The target was a GDP-mannose pyrophosphatase from a Myxococcales bacterium. Its site spanned a helix, the neighbouring strands and nearby loops, mixing charged side chains with nonpolar patches.

Target sequence: MDEPIQGRRSTQSDPPHGLPHEVLWTERRFAVHRVQLPLRGGQREPRALLVHPGAVVMLALLDEERVVLIRNHRWTVDRVLLELPAGTCEPDEPPIEGAARELMEETGYRADRIEALPGFWAAPGTSTEWMHVFEATELSWVGQALEADERIEPVILNQSQIRQALQSGEIADAKSIAVLSRWLIGRESTPL

Starting nanobody (VHH): QVQLQESGGGLVQPGGSLRLSCAASGSIPDLRWMGWYRQDPGKGRELVALISISGRIYYAGSVKGRFTISRDNAKNTVYLEMSSLKPEDTAVYYCNALLILTVNTARWFWGQGTQVTVSS

This is the structural model for those sequences.
């Protein structure tokens, strides 16, 4: 399949499940719903669900070998993680536009060509977050534009360094592991 | 095809002002971002300002407070009001725009450039 599959985008007030619910809490980036889950036998059980607008993650290629990553301080775990550039989807912004914007803001690179890749669910047991994946190529430096709460430094790694970082656990961010591993699998298919 | 046409460049004295315009023409879908870059001879292109269709704006630090970007979405036109111009603002100024071709592909398009010269 050559066309990437895009998951259903949801808003904090419009979850994809279609079940009875109440909004318990609303934040800037997500909402928490109490959902009435139907069980076998007609009973319903309340469950908490994190309703998320979705996110973009970018595989930014400087060339055949080099990928632009970031060192990103994640306050939620108090660690600097080695990650692919990524960002939360914004209202009324197509995900592909968000990919272009977030890549530039976080890494300082602008991609003149952006193409969708297959996405994935981040944590479907607890969240509606869909990860939109994009390949970004034809990069040029334009300078970062970080938000006040972001502590992000770009870093360039080649394929060998990425393989080592995945194997050692230095890359411990799930979306980055998924996208980079998928990329490496694709490169093992030698055309002959 | 989308074409971008810059206008408004020229020669100005230090401290002067100029207004650049860039109009998009052709088969125009949704131009989500428009903006300006500049290039000195022998150097790469440098961001000056960007503006989204929803009005989000970025400026380079060297022009913040002196340059103002705006757009007219109905005319697919972006403007750059440049004031307090300095000799270091001398460059070719390029318009650009982000074009979403399909839900799966996007590209930035560039104009031909317009010369701005600030000389004393």
């Amino acid at each position: 399949m050559d066309e990437p599959i895009q998951g259903r985008r949801s808003t904090q007030s419009d979850p994809p499940h279609g079940l009875p619910h109440e909004v318990l809490w609303t934040e800037r980036r997500f909402a928490v719903h109490r959902v009435q889950l139907p069980l076998r036998g007609g009973q319903r059980e309340p469950r908490a669900l994190l309703v998320h607008p979705g996110a973009v993650v970018m595989l930014a290629l400087l060339d055949e070998e080099r990928v632009v990553l970031i060192r990103n301080h994640r306050w939620t775990v108090d660690r600097v993680l080695l990650e692919l550039p990524a960002g939360t989807c914004e209202p009324d912004e197509p995900p592909i536009e968000g990919a272009a914007r977030e890549l530039m803001e976080e890494t300082g690179y602008r991609a003149d060509r952006i193409e969708a890749l297959p996405g994935f669910w981040a944590a479907p047991g607890t969240s509606t977050e869909w990860m939109h994946v994009f390949e970004a190529t034809e990069l040029s430096w334009v300078g970062q534009a970080l938000e006040a709460d972001e502590r992000i430094e770009p870093v360039i790694l080649n394929q060998s360094q990425i393989r080592q970082a995945l194997q050692s656990g230095e890359i411990a961010d799930a979306k980055s592991i998924a996208v980079l591993s998928r990329w490496l699998i694709g490169r093992e298919s030698t055309p002959l | 095809q989308v074409q971008l046409q810059e206008s408004g460049g020229g020669l100005v004295q230090p401290g002067g002002s100029l207004r650049l315009s860039c109009a998009a023409s052709g088969s125009i879908p949704d131009l989500r971002w428009m903006g300006w870059y500049r290039q000195d001879p022998g150097k790469g292109r440098e961001l000056v300002a960007l503006i989204s269709i929803s009005g989000r704006i970025y400026y380079a630090g060297s022009v913040k407070g002196r340059f103002t970007i705006s757009r007219d979405n109905a005319k697919n036109t972006v403007y750059l009001e440049m004031s307090s111009l300095k000799p270091e603002d001398t460059a070719v100024y390029y318009c650009n725009a982000l074009l979403i071709l399909t839900v799966n592909t996007a590209r930035w398009f560039w104009g031909q450039g317009t010369q701005v010269t600030v000389s004393s």

All structures and binding effects described here were computed, and none was measured in a laboratory. Residues are numbered sequentially along each chain rather than by an antibody scheme. Every change was made to the binder's baseline, the best design up to that point.

## Design 1: position 105

The CDR3 change p.Thr105Tyr came out ahead in the prediction. Threonine had touched only target Glu115, whereas tyrosine lay against Arg113 as well. The larger ring probably covered more of this strand's exposed side chains, although contacts also shifted elsewhere. This design became the baseline.

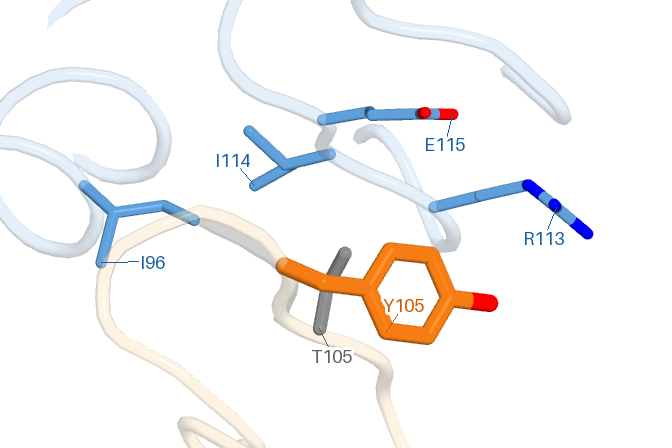
The p.Thr105Tyr change beside target Ile96, Arg113, Ile114 and Glu115, with the old side chain gray, the new one orange and target residues blue. Here and below, any dashes link polar atoms that lie close in one sampled model; the text counts only contacts that most of the models share.

## Design 2: position 106

With p.Ala106Leu in CDR3, the design fell behind in the prediction. Alanine had touched target Ile96 and paired its backbone with Ile114. Leucine kept both interactions and also pressed against Ile114. The added contact brought no benefit, perhaps because a bulky side chain crowded the space between helix and strand.

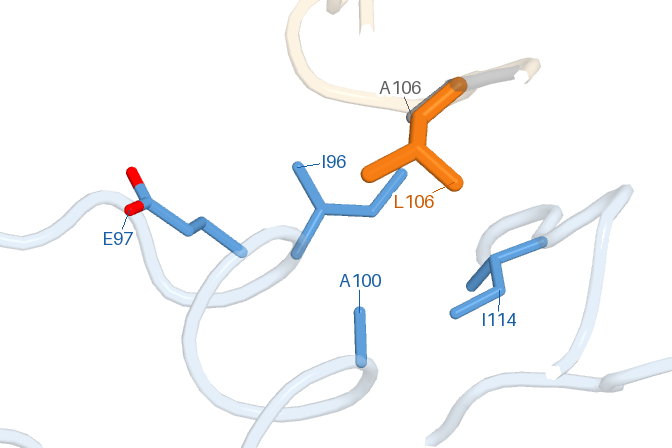
The p.Ala106Leu change near target Ile96, Glu97, Ala100 and Ile114.

## Design 3: positions 58, 96 and 100

The combination p.Tyr58His + p.Asn96Trp + p.Ile100Arg came out far behind in the prediction. In the baseline, CDR2 Tyr58 had hydrogen-bonded to target Glu105 and touched Met104 and Ala145. In CDR3, Asn96 had grazed target Arg110, and Ile100 had rested on target Pro94 and Ile96.

The variant could not be placed reliably, so its contacts were unknown. A charge on that nonpolar patch or a bulky ring beside Arg110 might have been responsible, but neither was tested alone.

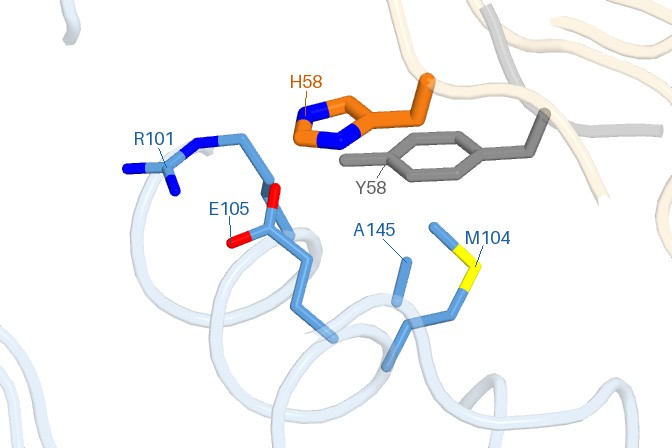
The p.Tyr58His change with target Arg101, Met104, Glu105 and Ala145.

## Design 4: positions 58, 101 and 108

Together, p.Tyr58Lys + p.Leu101Phe + p.Trp108Ala came out ahead in the prediction. Lys58 replaced tyrosine's contacts with a salt bridge to target Glu105, a plausible gain. Binder position 101, in CDR3, had no lasting contact with either side chain.

Further along that loop, Ala108 gave up tryptophan's contacts with target Arg110 and Ala111 but kept its backbone bond to Asp112. Binder Leu98 also settled against target Glu97 and Ala100, while some hydrogen bonds elsewhere disappeared. No single change could be credited, and all three entered the baseline.

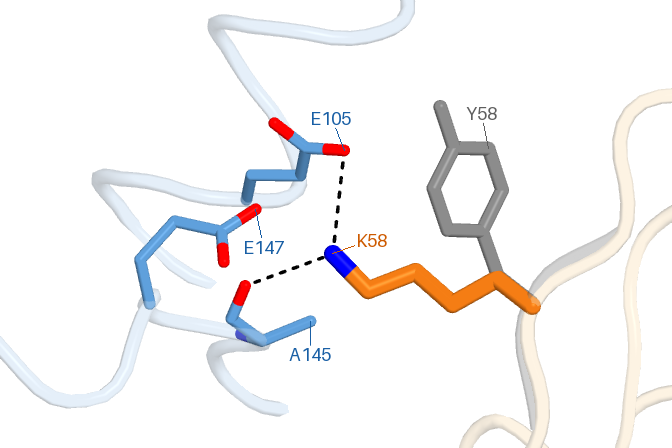
The p.Tyr58Lys change near target Glu105, Ala145 and Glu147, with the old binder overlaid on the new pose.

## Design 5: position 54

The prediction put p.Ser54Asn, in CDR2, about level with the baseline. Serine had made no persistent contact, while asparagine hydrogen-bonded to the backbone and side chain of target Asp92. Such bonds to a loop may only have replaced bonds to water. Serine was retained.

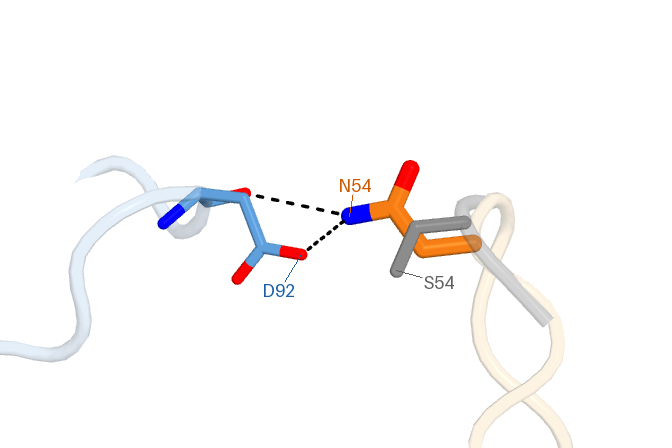
The p.Ser54Asn change beside target Asp92.

## Design 6: position 52

For p.Ser52Gln in CDR2, the predicted result was essentially a tie. Serine had scarcely reached target Glu97, and the longer glutamine hydrogen-bonded to both Glu93 and Glu97. Meanwhile, binder Trp33 traded its Glu97 contact for target Ala100 and Arg101, possibly offsetting any gain. The baseline stood.

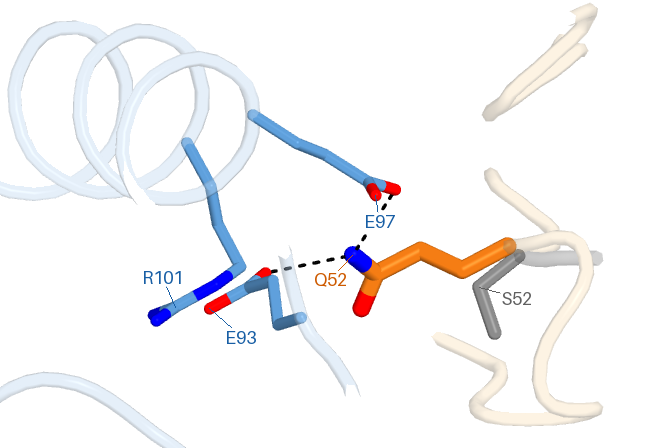
The p.Ser52Gln change among target Glu93, Glu97 and Arg101.

## Design 7: position 30

In CDR1, p.Asp30Thr came out behind in the prediction. Neither residue held a contact with the target, and binder Trp33 actually gained interactions with target Glu93 and Arg101. The contacts did not explain the setback.

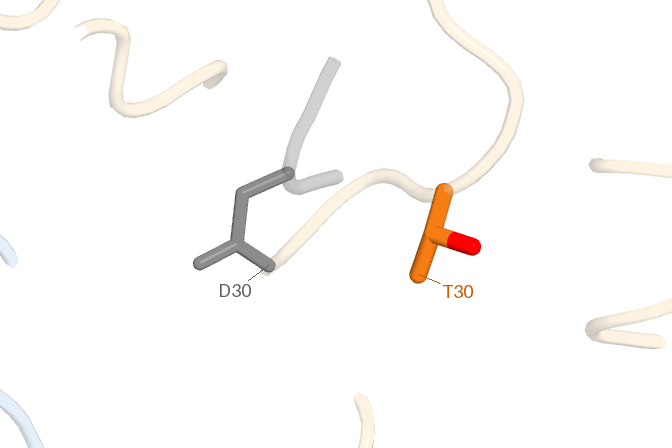
The p.Asp30Thr change, with the old binder overlaid on the new pose and no target residue near enough to draw.

## Design 8: position 100

The CDR3 change p.Ile100Leu finished roughly even in the prediction. Leucine covered target Pro94 and Ile96 as isoleucine had, suggesting that this nonpolar patch accepted either branching pattern. Isoleucine stayed.

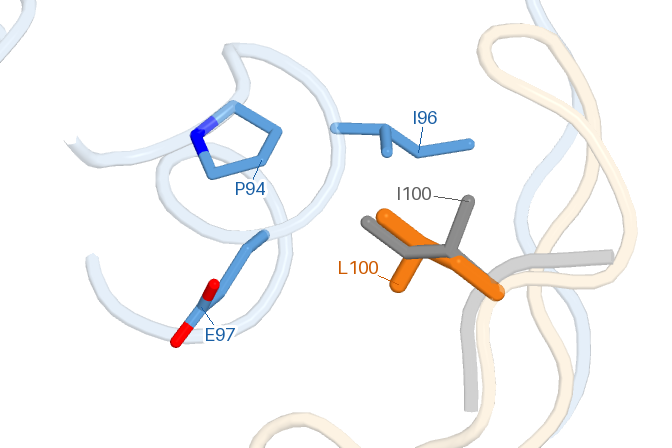
The p.Ile100Leu change near target Pro94, Ile96 and Glu97.

## Design 9: position 50

With p.Leu50Ile in CDR2, the design was neither ahead nor behind in the prediction. Leucine had rested against target Met104, which isoleucine only brushed. A new salt bridge from binder Lys58 to target Glu147 may have compensated. Leucine was kept.

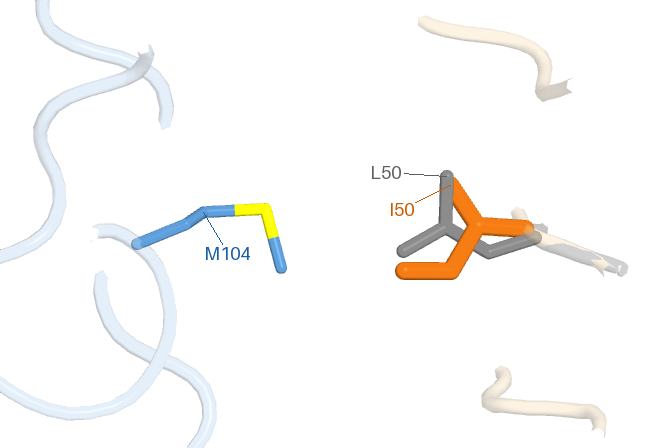
The p.Leu50Ile change beside target Met104.

## Design 10: positions 32, 52 and 105

The set p.Arg32Leu + p.Ser52Asp + p.Tyr105Lys landed far behind in the prediction. In CDR1, Leu32 still touched target Glu97 but lost arginine's salt bridge to it and the contact with Pro94. Asp52 found no stable partner near this acidic surface. Lys105 kept target Glu115 but lost tyrosine's hydrogen bond and packing with Arg113.

Less favorable charge pairing on both helix and strand was a plausible cause, though the individual effects could not be separated.

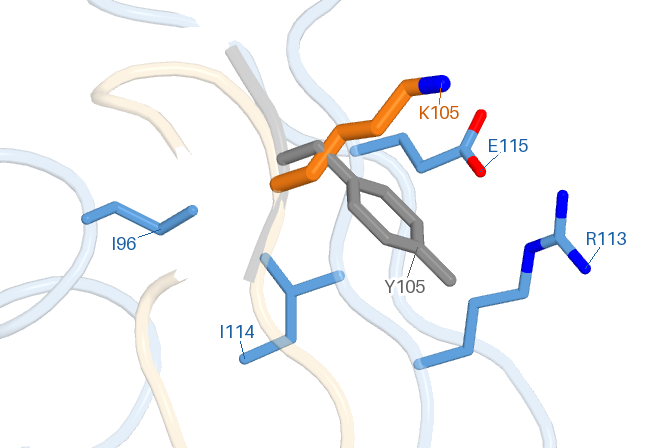
The p.Tyr105Lys change beside target Ile96, Arg113, Ile114 and Glu115.

## Design 11: position 30

The prediction placed p.Asp30His behind the baseline. Like aspartate, histidine made no sustained target contact, and the contacts gained elsewhere offered no explanation. Since threonine had also fared worse, Asp30 may have helped shape CDR1.

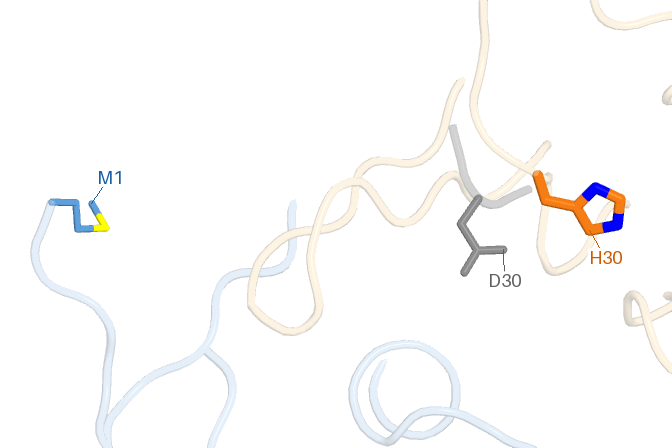
The p.Asp30His change near target Met1.

## Design 12: position 32

On its own, p.Arg32Trp came out far behind in the prediction. Arginine had lain along target Pro94 and formed a salt bridge with Glu97, while tryptophan held neither. Binder Leu98 also lost its hold on the helix, and Ile100 lost target Pro94. Consistent with design 10, the long, positive side chain appeared to anchor this part of the interface.

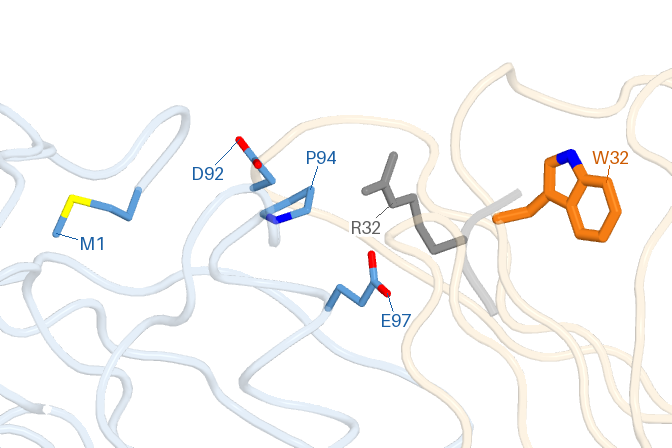
The p.Arg32Trp change with target Met1, Asp92, Pro94 and Glu97.

## Design 13: position 33

The CDR1 change p.Trp33Thr moved ahead in the prediction. Tryptophan had leaned on target Glu97, whereas threonine hydrogen-bonded to it through both backbone and side chain. A small polar residue probably suited the carboxylate better than a large ring. Binder Asn104 also gained a hydrogen bond to target Glu3. This design became the baseline.

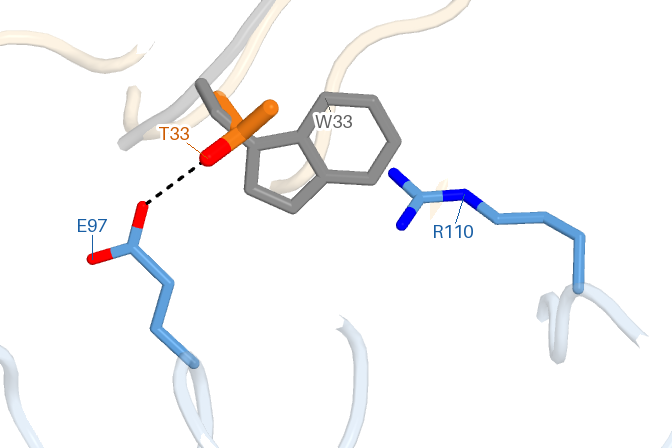
The p.Trp33Thr change with target Glu97 and Arg110.

## Design 14: positions 96, 104 and 107

Combined in CDR3, p.Asn96Glu + p.Asn104Val + p.Arg107Asn fell far behind in the prediction. Glu96 turned a hydrogen bond with target Arg110 into a salt bridge. Val104 kept the backbone pairing with target Ala116 but touched Glu3 without hydrogen-bonding to it. Asn107 removed a like-charge approach to target Arg113, yet also lost the salt bridge to Glu138. The lost polar interactions may have outweighed the gains, but no change was isolated.

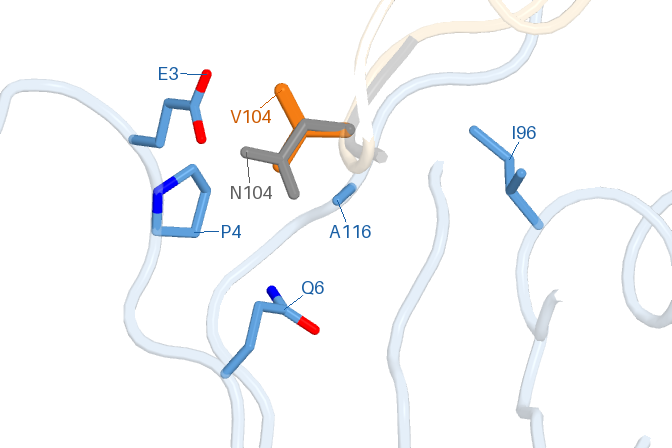
The p.Asn104Val change near target Glu3, Pro4, Gln6, Ile96 and Ala116.

## Design 15: positions 58, 96 and 104

For p.Lys58Asp + p.Asn96Ile + p.Asn104Asp, the prediction was far behind the baseline. Asp58 put a negative charge beside target Glu105, losing lysine's salt bridge and its hydrogen bond to the Ala145 backbone. Binder Ile96 touched target Arg110 without asparagine's hydrogen bond. Asp104 retained target Ala116 but lost Glu3, and binder Arg32 let go of Pro94 and Glu97. Charge repulsion probably contributed, although the combination left each change's share uncertain.

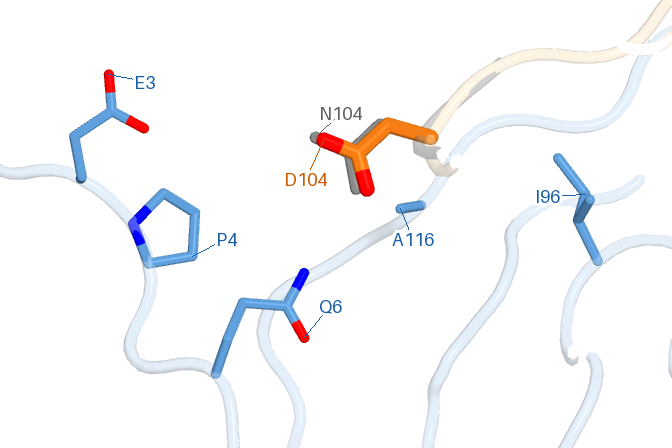
The p.Asn104Asp change near target Glu3, Pro4, Gln6, Ile96 and Ala116.

## The final design

Design 13 was the best overall, carrying p.Trp33Thr + p.Tyr58Lys + p.Leu101Phe + p.Thr105Tyr + p.Trp108Ala. It came out far ahead of the starting nanobody in the prediction, with a confidently modelled interface.

Final sequence: QVQLQESGGGLVQPGGSLRLSCAASGSIPDLRTMGWYRQDPGKGRELVALISISGRIKYAGSVKGRFTISRDNAKNTVYLEMSSLKPEDTAVYYCNALLIFTVNYARAFWGQGTQVTVSS

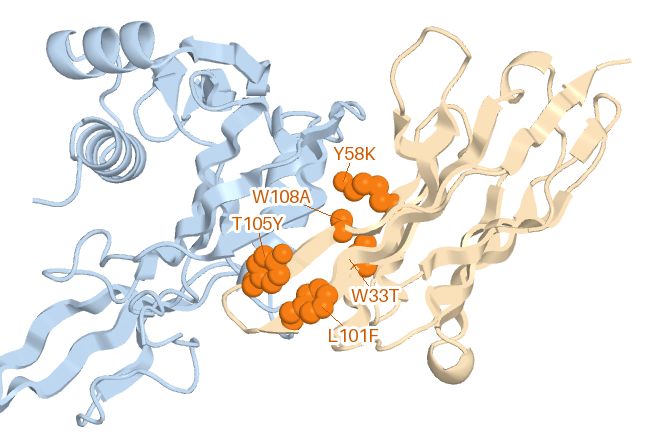
The final complex, with the target pale blue, the binder pale orange and side chains that differ from the start shown as orange spheres.

## What the target wanted

On the target's helix, the predictions favored binder Arg32 and a small polar Thr33 against Glu97, with isoleucine or leucine at binder position 100 covering Pro94 and Ile96. Lys58 complemented target Glu105, although its benefit was seen only alongside other changes.

Along the target's strand, the favored CDR3 paired its backbone at positions 104, 106 and 108 with target Ala116, Ile114 and Asp112. It kept a small alanine at 106 and laid Tyr105 across target Arg113 and Glu115. The case for binder Asn96, Asn104 and Arg107, facing target Arg110, Glu3 and Glu138 respectively, rested on combined changes and was less certain.

The predictions argued against replacing Arg32 with a nonpolar residue, enlarging Ala106, or exchanging Asp30 despite its lack of contacts. More tentatively, they disfavored new acidic residues facing the target's glutamates. Extra hydrogen bonds from binder positions 52 and 54 brought no predicted advantage.